The target was an HPr domain-containing protein from Planctomycetota.

Target sequence: MEQRQLDMSQETLSRKVVVGMRQGLHARPADLLAREARKWQSRIELIAESQRVNGKSILEVLTLAAEAGTRLVIEATGPDAQEALEAIGHLFERNFNEYENDNKQVF

Starting nanobody, numbered sequentially along the chain: EVQLVESGGGLVQPGGSLRLSCAASGRTSGIILMGWFRQAPGQEREFVALINSSGSYTDYSDSAKGRFTISRDNAKNTVYLQMNSLKPEDTGVYFCAALLRGGRPQEYWGQGTQVTVSS

Predicted structure:
Amino acid sequence: MEQRQLDMSQETLSRKVVVGMRQGLHARPADLLAREARKWQSRIELIAESQRVNGKSILEVLTLAAEAGTRLVIEATGPDAQEALEAIGHLFERNFNEYENDNKQVF
Amino acid sequence: EVQLVESGGGLVQPGGSLRLSCAASGRTSGIILMGWFRQAPGQEREFVALINSSGSYTDYSDSAKGRFTISRDNAKNTVYLQMNSLKPEDTGVYFCAALLRGGRPQEYWGQGTQVTVSS
Repeated sequence: MEQRQLDMSQETLSRKVVVGMRQGLHARPADLLAREARKWQSRIELIAESQRVNGKSILEVLTLAAEAGTRLVIEATGPDAQEALEAIGHLFERNFNEYENDNKQVF
Repeated sequence: EVQLVESGGGLVQPGGSLRLSCAASGRTSGIILMGWFRQAPGQEREFVALINSSGSYTDYSDSAKGRFTISRDNAKNTVYLQMNSLKPEDTGVYFCAALLRGGRPQEYWGQGTQVTVSS
């Protein structure tokens, strides 16, 4: 059944992402993620297993303790949900610019 | 339910040091993370340092590494930020934040303490 007339201003969209950083979703990427999420009007949540956290809060994001390889679902609810998911997804696609900085060499 | 009160801010010359304190009161037994954030006029609040309840996990922003040290005194429910080698760009209001354990974690913020680094 079409629900277009009942779906006025609240769309919930989701996207699967993977934590690619060797240190996991530690403070730096968590901060970058939260700052990006705060640019958007939509509510942003990160889901790992049964745990759901506010993506606009660095402290909540850190409670996920998401290690490298962890799969997450990002949910966005609101008028700019699609754009928010795209922007946040790009952060994950680029590994928050943390490519191989831990395993290249020890100085 | 949790109140956070920052103190220790002030005016200091470049190269100087300050020690900020954040005293937590109320239902503090559920706190799992505490941290320091700062905000300069016209800028977004930025992450500075984090510490968990046991003190076994700490993390720092790139700008804080090597100059700032976060620590805690659990008997006083107080978290500290030792700031050394201060620079004018460290100027701003420093906020303490705490996250409480729960299925829907609760986040609390202090009112902030001003740090000014100027000749």

Every structure and binding outcome described here was predicted by computation, and none was measured in an assay.

The first mutant combined Leu50Phe and Asp59His in CDR2. Leu50 had rested against target Leu62, while Asp59 had packed on target Ala27 and hydrogen-bonded to its backbone. Here is what the pair did in the prediction: it lowered affinity sharply relative to the starting design, which remained the reference. No reliable binding mode emerged, perhaps because two rings crowded this patch or the hydrogen bond was lost.

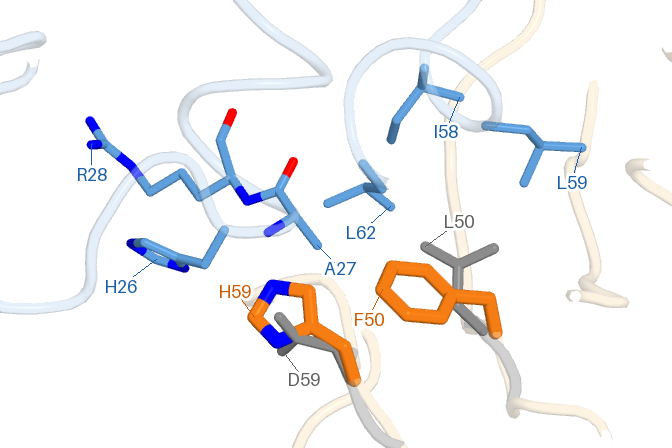
Asp59His and Leu50Phe overlaid on the earlier pose near target Ala27 and Leu62, with old side chains gray, new ones orange and target residues blue. These views use one predicted model apiece and draw its polar contacts as dashes; some don't hold up in repeat predictions, and the text doesn't count them.

Next came Leu33Phe in CDR1, with Gly103Arg and Glu107Asn in CDR3. Leu33 and Glu107 had both packed on target Leu59, and Gly103 had no lasting contact. Glu107 had also hydrogen-bonded to target Ser57, despite the like charge of target Glu60 nearby. The combination was a large loss for predicted binding, and its placement was uncertain. Removing the charge repulsion may have mattered less than disturbing the fit around target Ser57 and Leu59.

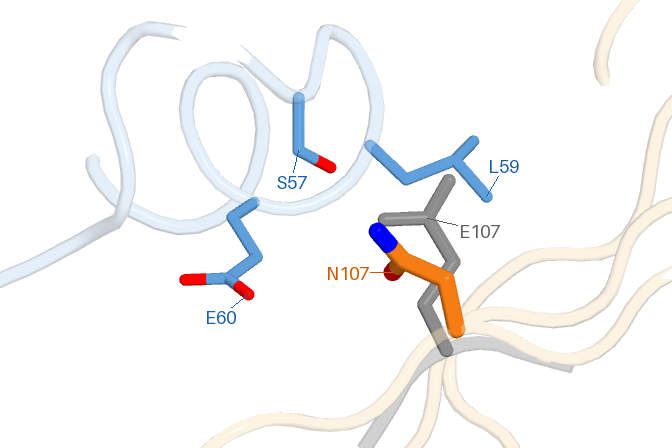
Glu107Asn overlaid on the earlier pose beside target Ser57, Leu59 and Glu60.

Leu33Ile was then paired with Tyr57Trp in CDR2, changing the leucine on target Leu59 and a tyrosine that grazed target Ala27 and Leu62. Set against the reference, this mutant showed superior predicted binding and became the new reference. Ile33 only brushed target Leu59 and Leu62, Trp57 lightly touched target Leu62, and binder Leu50 stopped packing there. Framework Glu44, however, gained a salt bridge to target Arg35. A small resettling of the binder may have helped, though neither mutation could be credited alone.

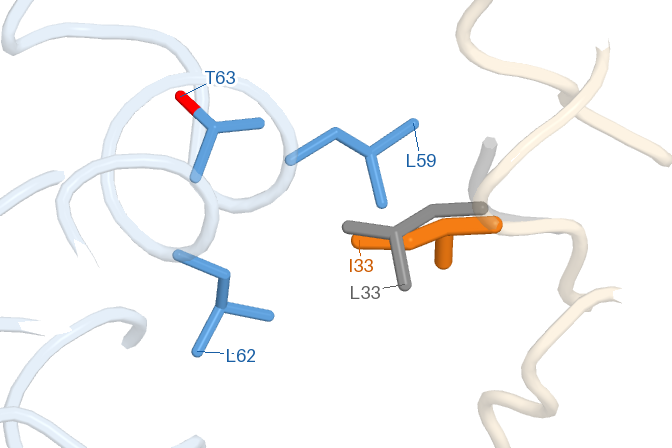
Leu33Ile with target Leu59, Leu62 and Thr63.

Ile33Thr and Glu107Ser replaced the isoleucine lying lightly against the target's two leucines and the glutamate bonded to target Ser57. They lowered predicted affinity greatly, and the model found no convincing pose. Both new side chains were small and polar, so they probably covered target Leu59 poorly.

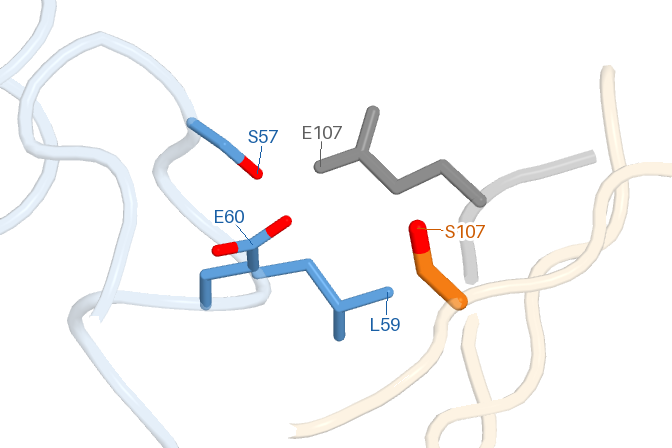
Glu107Ser with target Ser57, Leu59 and Glu60.

Another mutant carried Asp59Glu, Leu99Asn and Glu107Ile. Asp59 had lain against target Ala27, Leu99 in CDR3 against target Leu59 and Glu60, and Glu107 against target Ser57 and Leu59. The set was a major loss for computed binding, with no dependable pose. It put a polar amide at a greasy contact and a hydrocarbon at a hydrogen-bonding one, and either could have been costly.

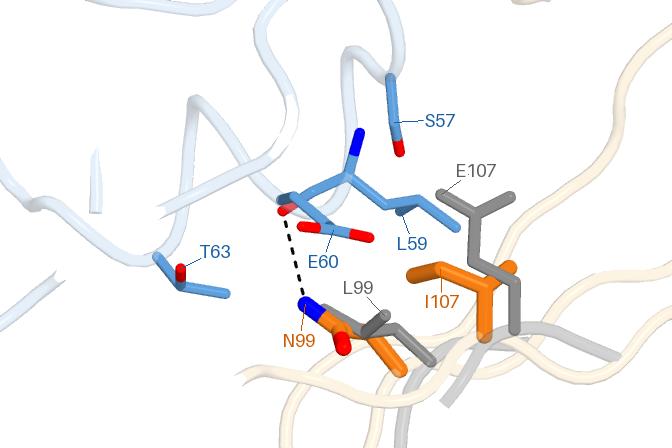
Glu107Ile and Leu99Asn with target Ser57, Leu59, Glu60 and Thr63.

Ile33Glu and Glu107Arg placed an acid where isoleucine had skimmed target Leu59 and Leu62, and reversed the charge of the residue bonded to target Ser57. Compared with the reference, predicted binding was far inferior, and the complex was poorly defined. Arginine might in principle pair with target Glu60, but it cannot accept a hydrogen bond as glutamate does, and Glu33 would have brought charge to a hydrophobic patch.

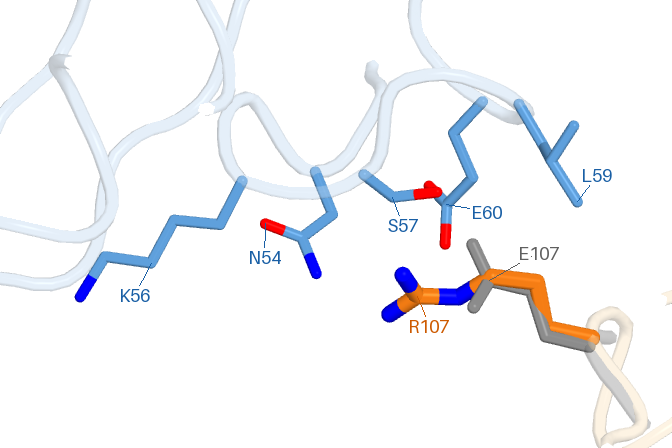
Glu107Arg overlaid on the earlier pose near target Lys56, Ser57, Leu59 and Glu60.

Ile32Ala, at a CDR1 residue that just reached target Thr63, was combined with Glu107Ser, at the partner of target Ser57 and Leu59. Together they cut predicted affinity steeply and left no trustworthy pose. Because Ile32 had contributed so little contact, shortening Glu107 seemed the likelier cause, although a supporting role for Ile32 within its loop remained possible.

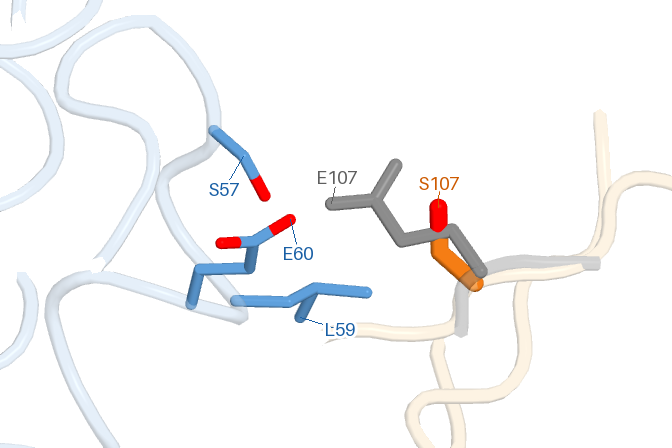
Glu107Ser overlaid on the earlier pose beside target Ser57, Leu59 and Glu60.

Gly30Ser in CDR1, with Gly103Thr and Arg104Glu in CDR3, changed residues that had no persistent contact with the target. This was a large loss for predicted binding. The new residues made no steady contact either, while binder Leu50 came to pack on target Leu59 and binder Glu107 no longer sat close to target Glu60. These contacts did not explain the result. Altered loop shape, or extra negative charge on a loop facing target Glu60, may have contributed.

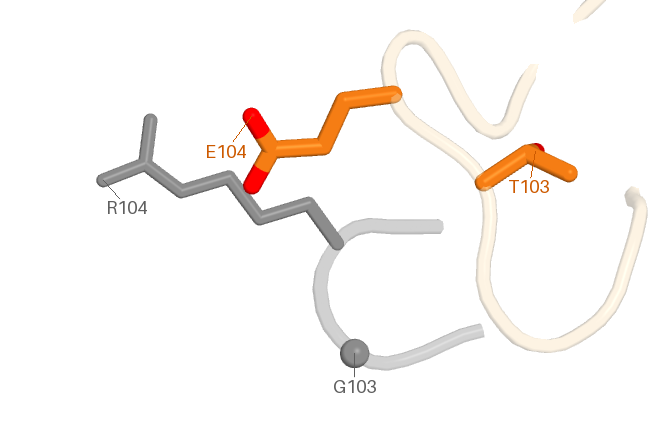
Arg104Glu and Gly103Thr, with the old binder overlaid on the new pose and no target residue close enough to draw.

Trp57Leu, Asp59Gly and Leu99Phe altered the light touch on target Leu62, the packing on target Ala27 and the packing on target Leu59 and Glu60, respectively. Against the reference, the mutant's modelled binding was inferior. Phe99 kept the leucine's partners and added target Thr63, but Gly59 scarcely reached target Ala27. Binder Leu57 packed on Gln105 and Phe107 in the target's C-terminal tail, binder Ile33 and Leu50 also met that phenylalanine, and binder Glu44 gained a salt bridge to target Arg38. Contacts with a possibly flexible tail may have been poor compensation for a looser hold on target Ala27.

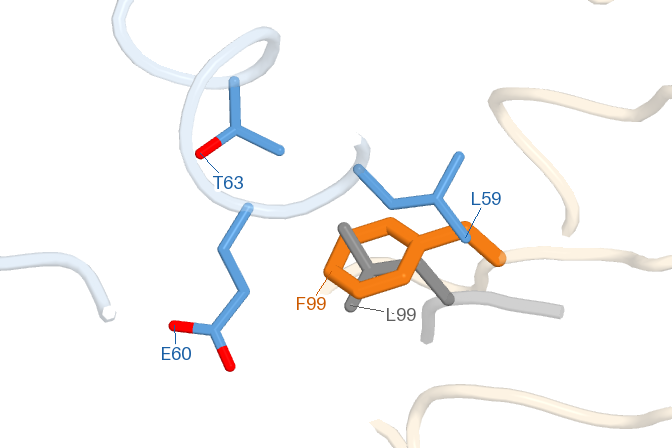
Leu99Phe with target Leu59, Glu60 and Thr63.

Leu99Val and Glu107Trp changed two CDR3 residues that shared target Leu59, one also touching target Glu60 and the other target Ser57. Their effect was to lower predicted affinity drastically. The pose shifted, leaving Val99 on target Thr63, while Trp107 packed on target Leu59 and Leu62 and hydrogen-bonded to the former's backbone. Framework Phe37 lost target Ile58, and the salt bridge to target Arg35 broke. The bulky indole may have won its contacts by displacing the framework.

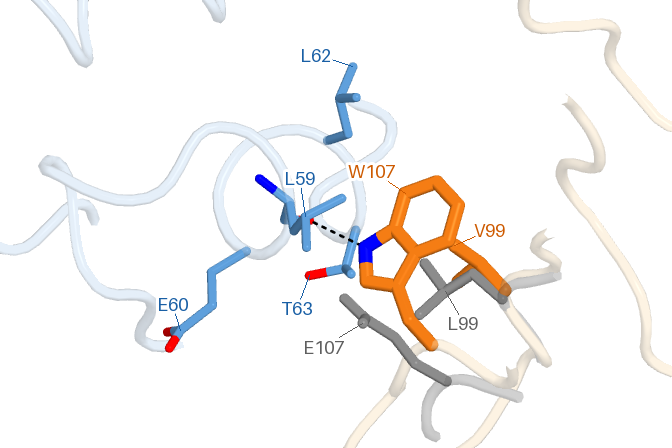
Glu107Trp and Leu99Val with target Leu59, Glu60, Leu62 and Thr63, the old binder overlaid on the new pose.

Ile33Phe, Leu50Arg and Asp59Ser followed. Ile33 had skirted target Leu59 and Leu62, Leu50 had loosely touched those and target Ala27 and Ile58, and Asp59 had packed on target Ala27. The trio was a heavy loss for predicted binding and gave no clear binding mode. Arginine among such nonpolar neighbours was a plausible liability, as was the larger ring at binder position 33.

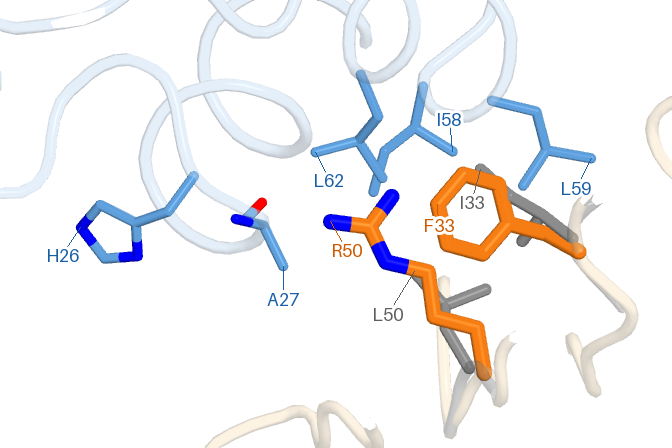
Leu50Arg and Ile33Phe overlaid on the earlier pose near target Ala27, Ile58, Leu59 and Leu62.

Asp59Thr, Ala97Pro and Glu107Ser changed the aspartate on target Ala27, a CDR3 alanine just touching target Leu59, and the glutamate bonded to target Ser57. Beside the reference, this mutant's computed binding was far inferior. It docked differently, with Thr59 hydrogen-bonding to target Asp31, Pro97 packing on target Leu59, and Ser107 making no stable contact. Serine was probably too short to hold the original arrangement, and proline may have distorted the base of the loop.

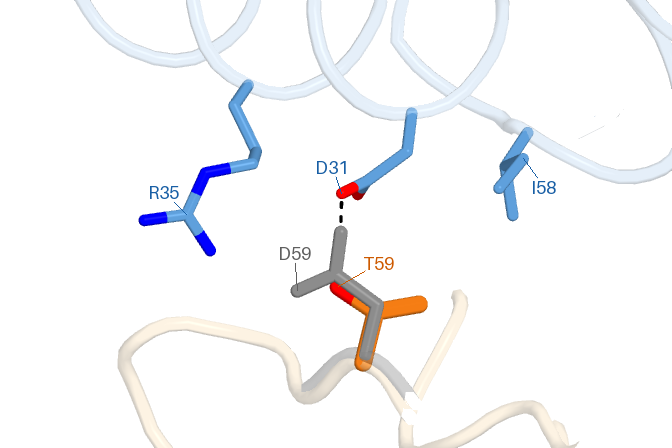
Asp59Thr with target Asp31, Arg35 and Ile58, the old binder overlaid on the new pose.

Asp59Tyr, Ala98Val and Leu99Tyr enlarged the residue on target Ala27, a CDR3 alanine grazing target Leu59, and the leucine on target Leu59 and Glu60. They reduced predicted affinity severely, and the binder could not be placed reliably. Adding bulk in both loops at once may have exceeded the room available.

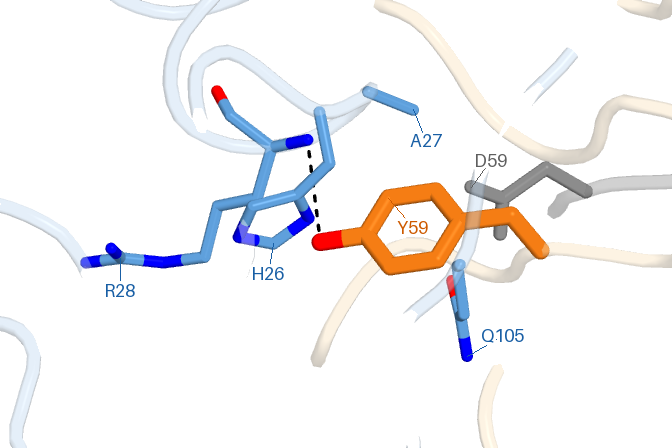
Asp59Tyr with target His26, Ala27, Arg28 and Gln105.

Met34Asn in CDR1 and Thr58Ile in CDR2 came with Pro105Leu in CDR3. Of the old residues, only Pro105 had steadily touched the target, at Glu60. The set was a gain for predicted binding, and this mutant became the reference. Leu105 still packed on target Glu60, while binder Asn34 and Ile58 made no lasting contact. Leucine might have covered the glutamate's aliphatic stem better or relaxed the loop, but the unchanged partners left the cause open, and the other two mutations could have acted indirectly.

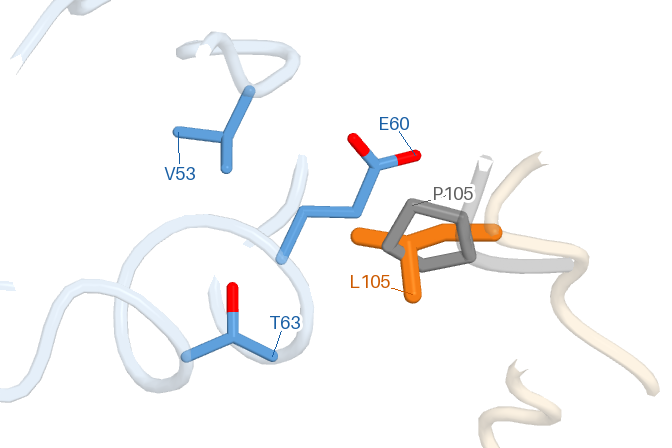
Pro105Leu with target Val53, Glu60 and Thr63.

Ile32Leu, Ile33Leu and Gln106Thr were made on that background. Ile32 had brushed target Thr63, Ile33 had brushed target Leu59, Leu62 and Thr63, and Gln106 in CDR3 had no steady partner. Predicted binding was essentially indistinguishable from that of the reference, which was retained. Leu32 kept the faint contact, Leu33 packed on target Leu59, and Thr106 stayed clear. Either aliphatic isomer seemed acceptable at these CDR1 positions.

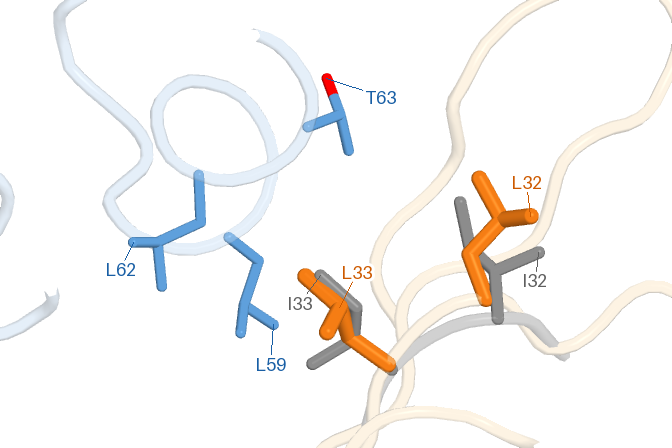
Ile33Leu and Ile32Leu with target Leu59, Leu62 and Thr63.

Ile32Leu, at the light contact with target Thr63, was also paired with Ser53Gly, at a CDR2 residue without a regular partner. The pair left predicted affinity about unchanged and was not carried forward. Leu32 still only grazed target Thr63, and Gly53 remained out of contact. Binder Ile33 now packed on target Leu59, apparently too small an adjustment to matter.

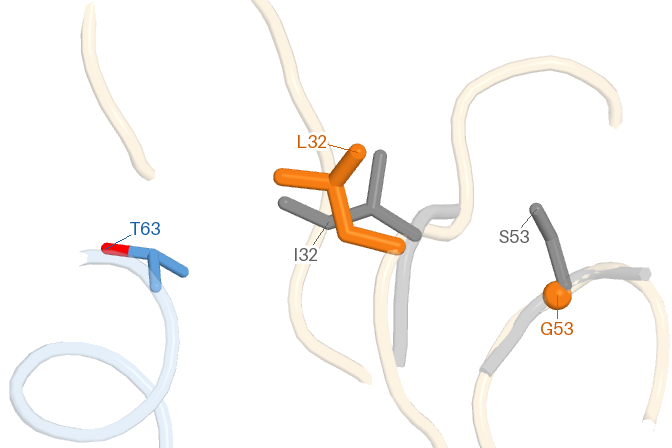
Ile32Leu and Ser53Gly with target Thr63.

Ser53Gly and Gly103Thr changed two loop residues that had made no sustained contact with the target. The pair was roughly binding-neutral in the prediction, so the reference stood. Neither new residue engaged the target. This tolerance suggested that Gly30Ser or Arg104Glu had caused the earlier predicted loss involving Gly103Thr, although the backgrounds differed.

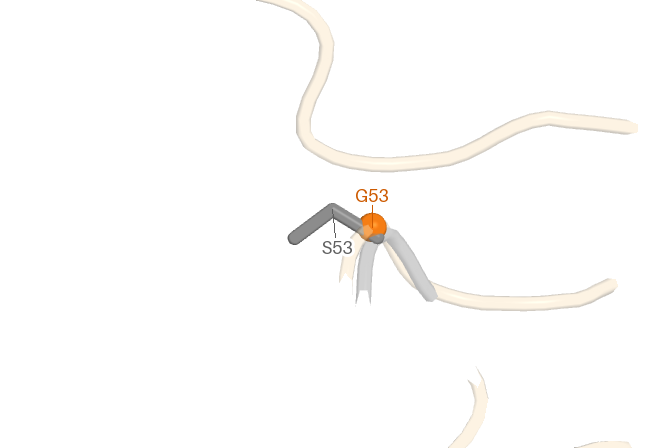
Ser53Gly, with no target residue close enough to draw.

The best design overall carried Leu33Ile, Met34Asn, Tyr57Trp, Thr58Ile and Pro105Leu. It had a confidently modelled interface and was predicted to bind far better than the starting nanobody.

Final sequence: EVQLVESGGGLVQPGGSLRLSCAASGRTSGIIINGWFRQAPGQEREFVALINSSGSWIDYSDSAKGRFTISRDNAKNTVYLQMNSLKPEDTGVYFCAALLRGGRLQEYWGQGTQVTVSS

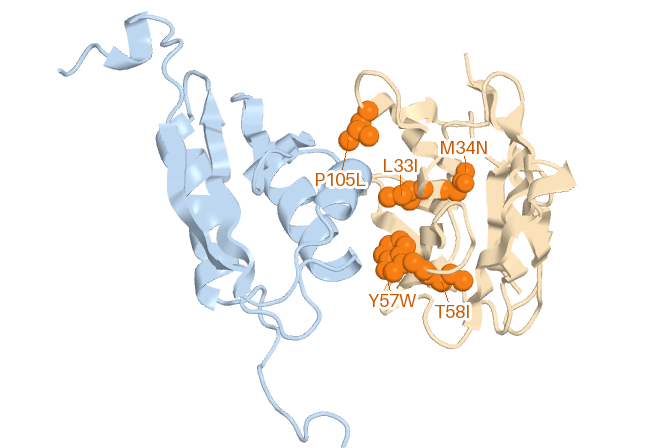
The whole final complex, with the target pale blue, the binder pale orange and the side chains that differ from the start as orange spheres.

The predictions favored hydrophobic cover for the target's helical Ile58, Leu59 and Leu62, with polar anchors around it. In the final model, framework Phe37 packed on target Ile58 and Leu59, and framework Phe47 on target Ala27, Arg28, Asp31 and Ile58. Binder Trp57 covered target Leu62, binder Leu99 lay on target Leu59 and Glu60, and binder Leu105 also met target Glu60. Target Arg35 took a salt bridge from binder Glu44 and a hydrogen bond from the backbone of binder Arg45. Binder Asp59 hydrogen-bonded to the backbone of target Ala27, and binder Glu107 to target Ser57.

On the binder, the predictions thus favored keeping aspartate at 59, glutamate at 107 and leucine at 50 and 99. Every mutant that changed one of these fared worse, though none did so in isolation. They also favored leucine or isoleucine at 32 and 33, and tolerated Gly53 and Thr103. They argued against bringing charged, polar or aromatic side chains into positions 33, 50 and 99, against replacing Glu107 merely to escape the charge of target Glu60, and against new contacts gained at the expense of the framework's grip.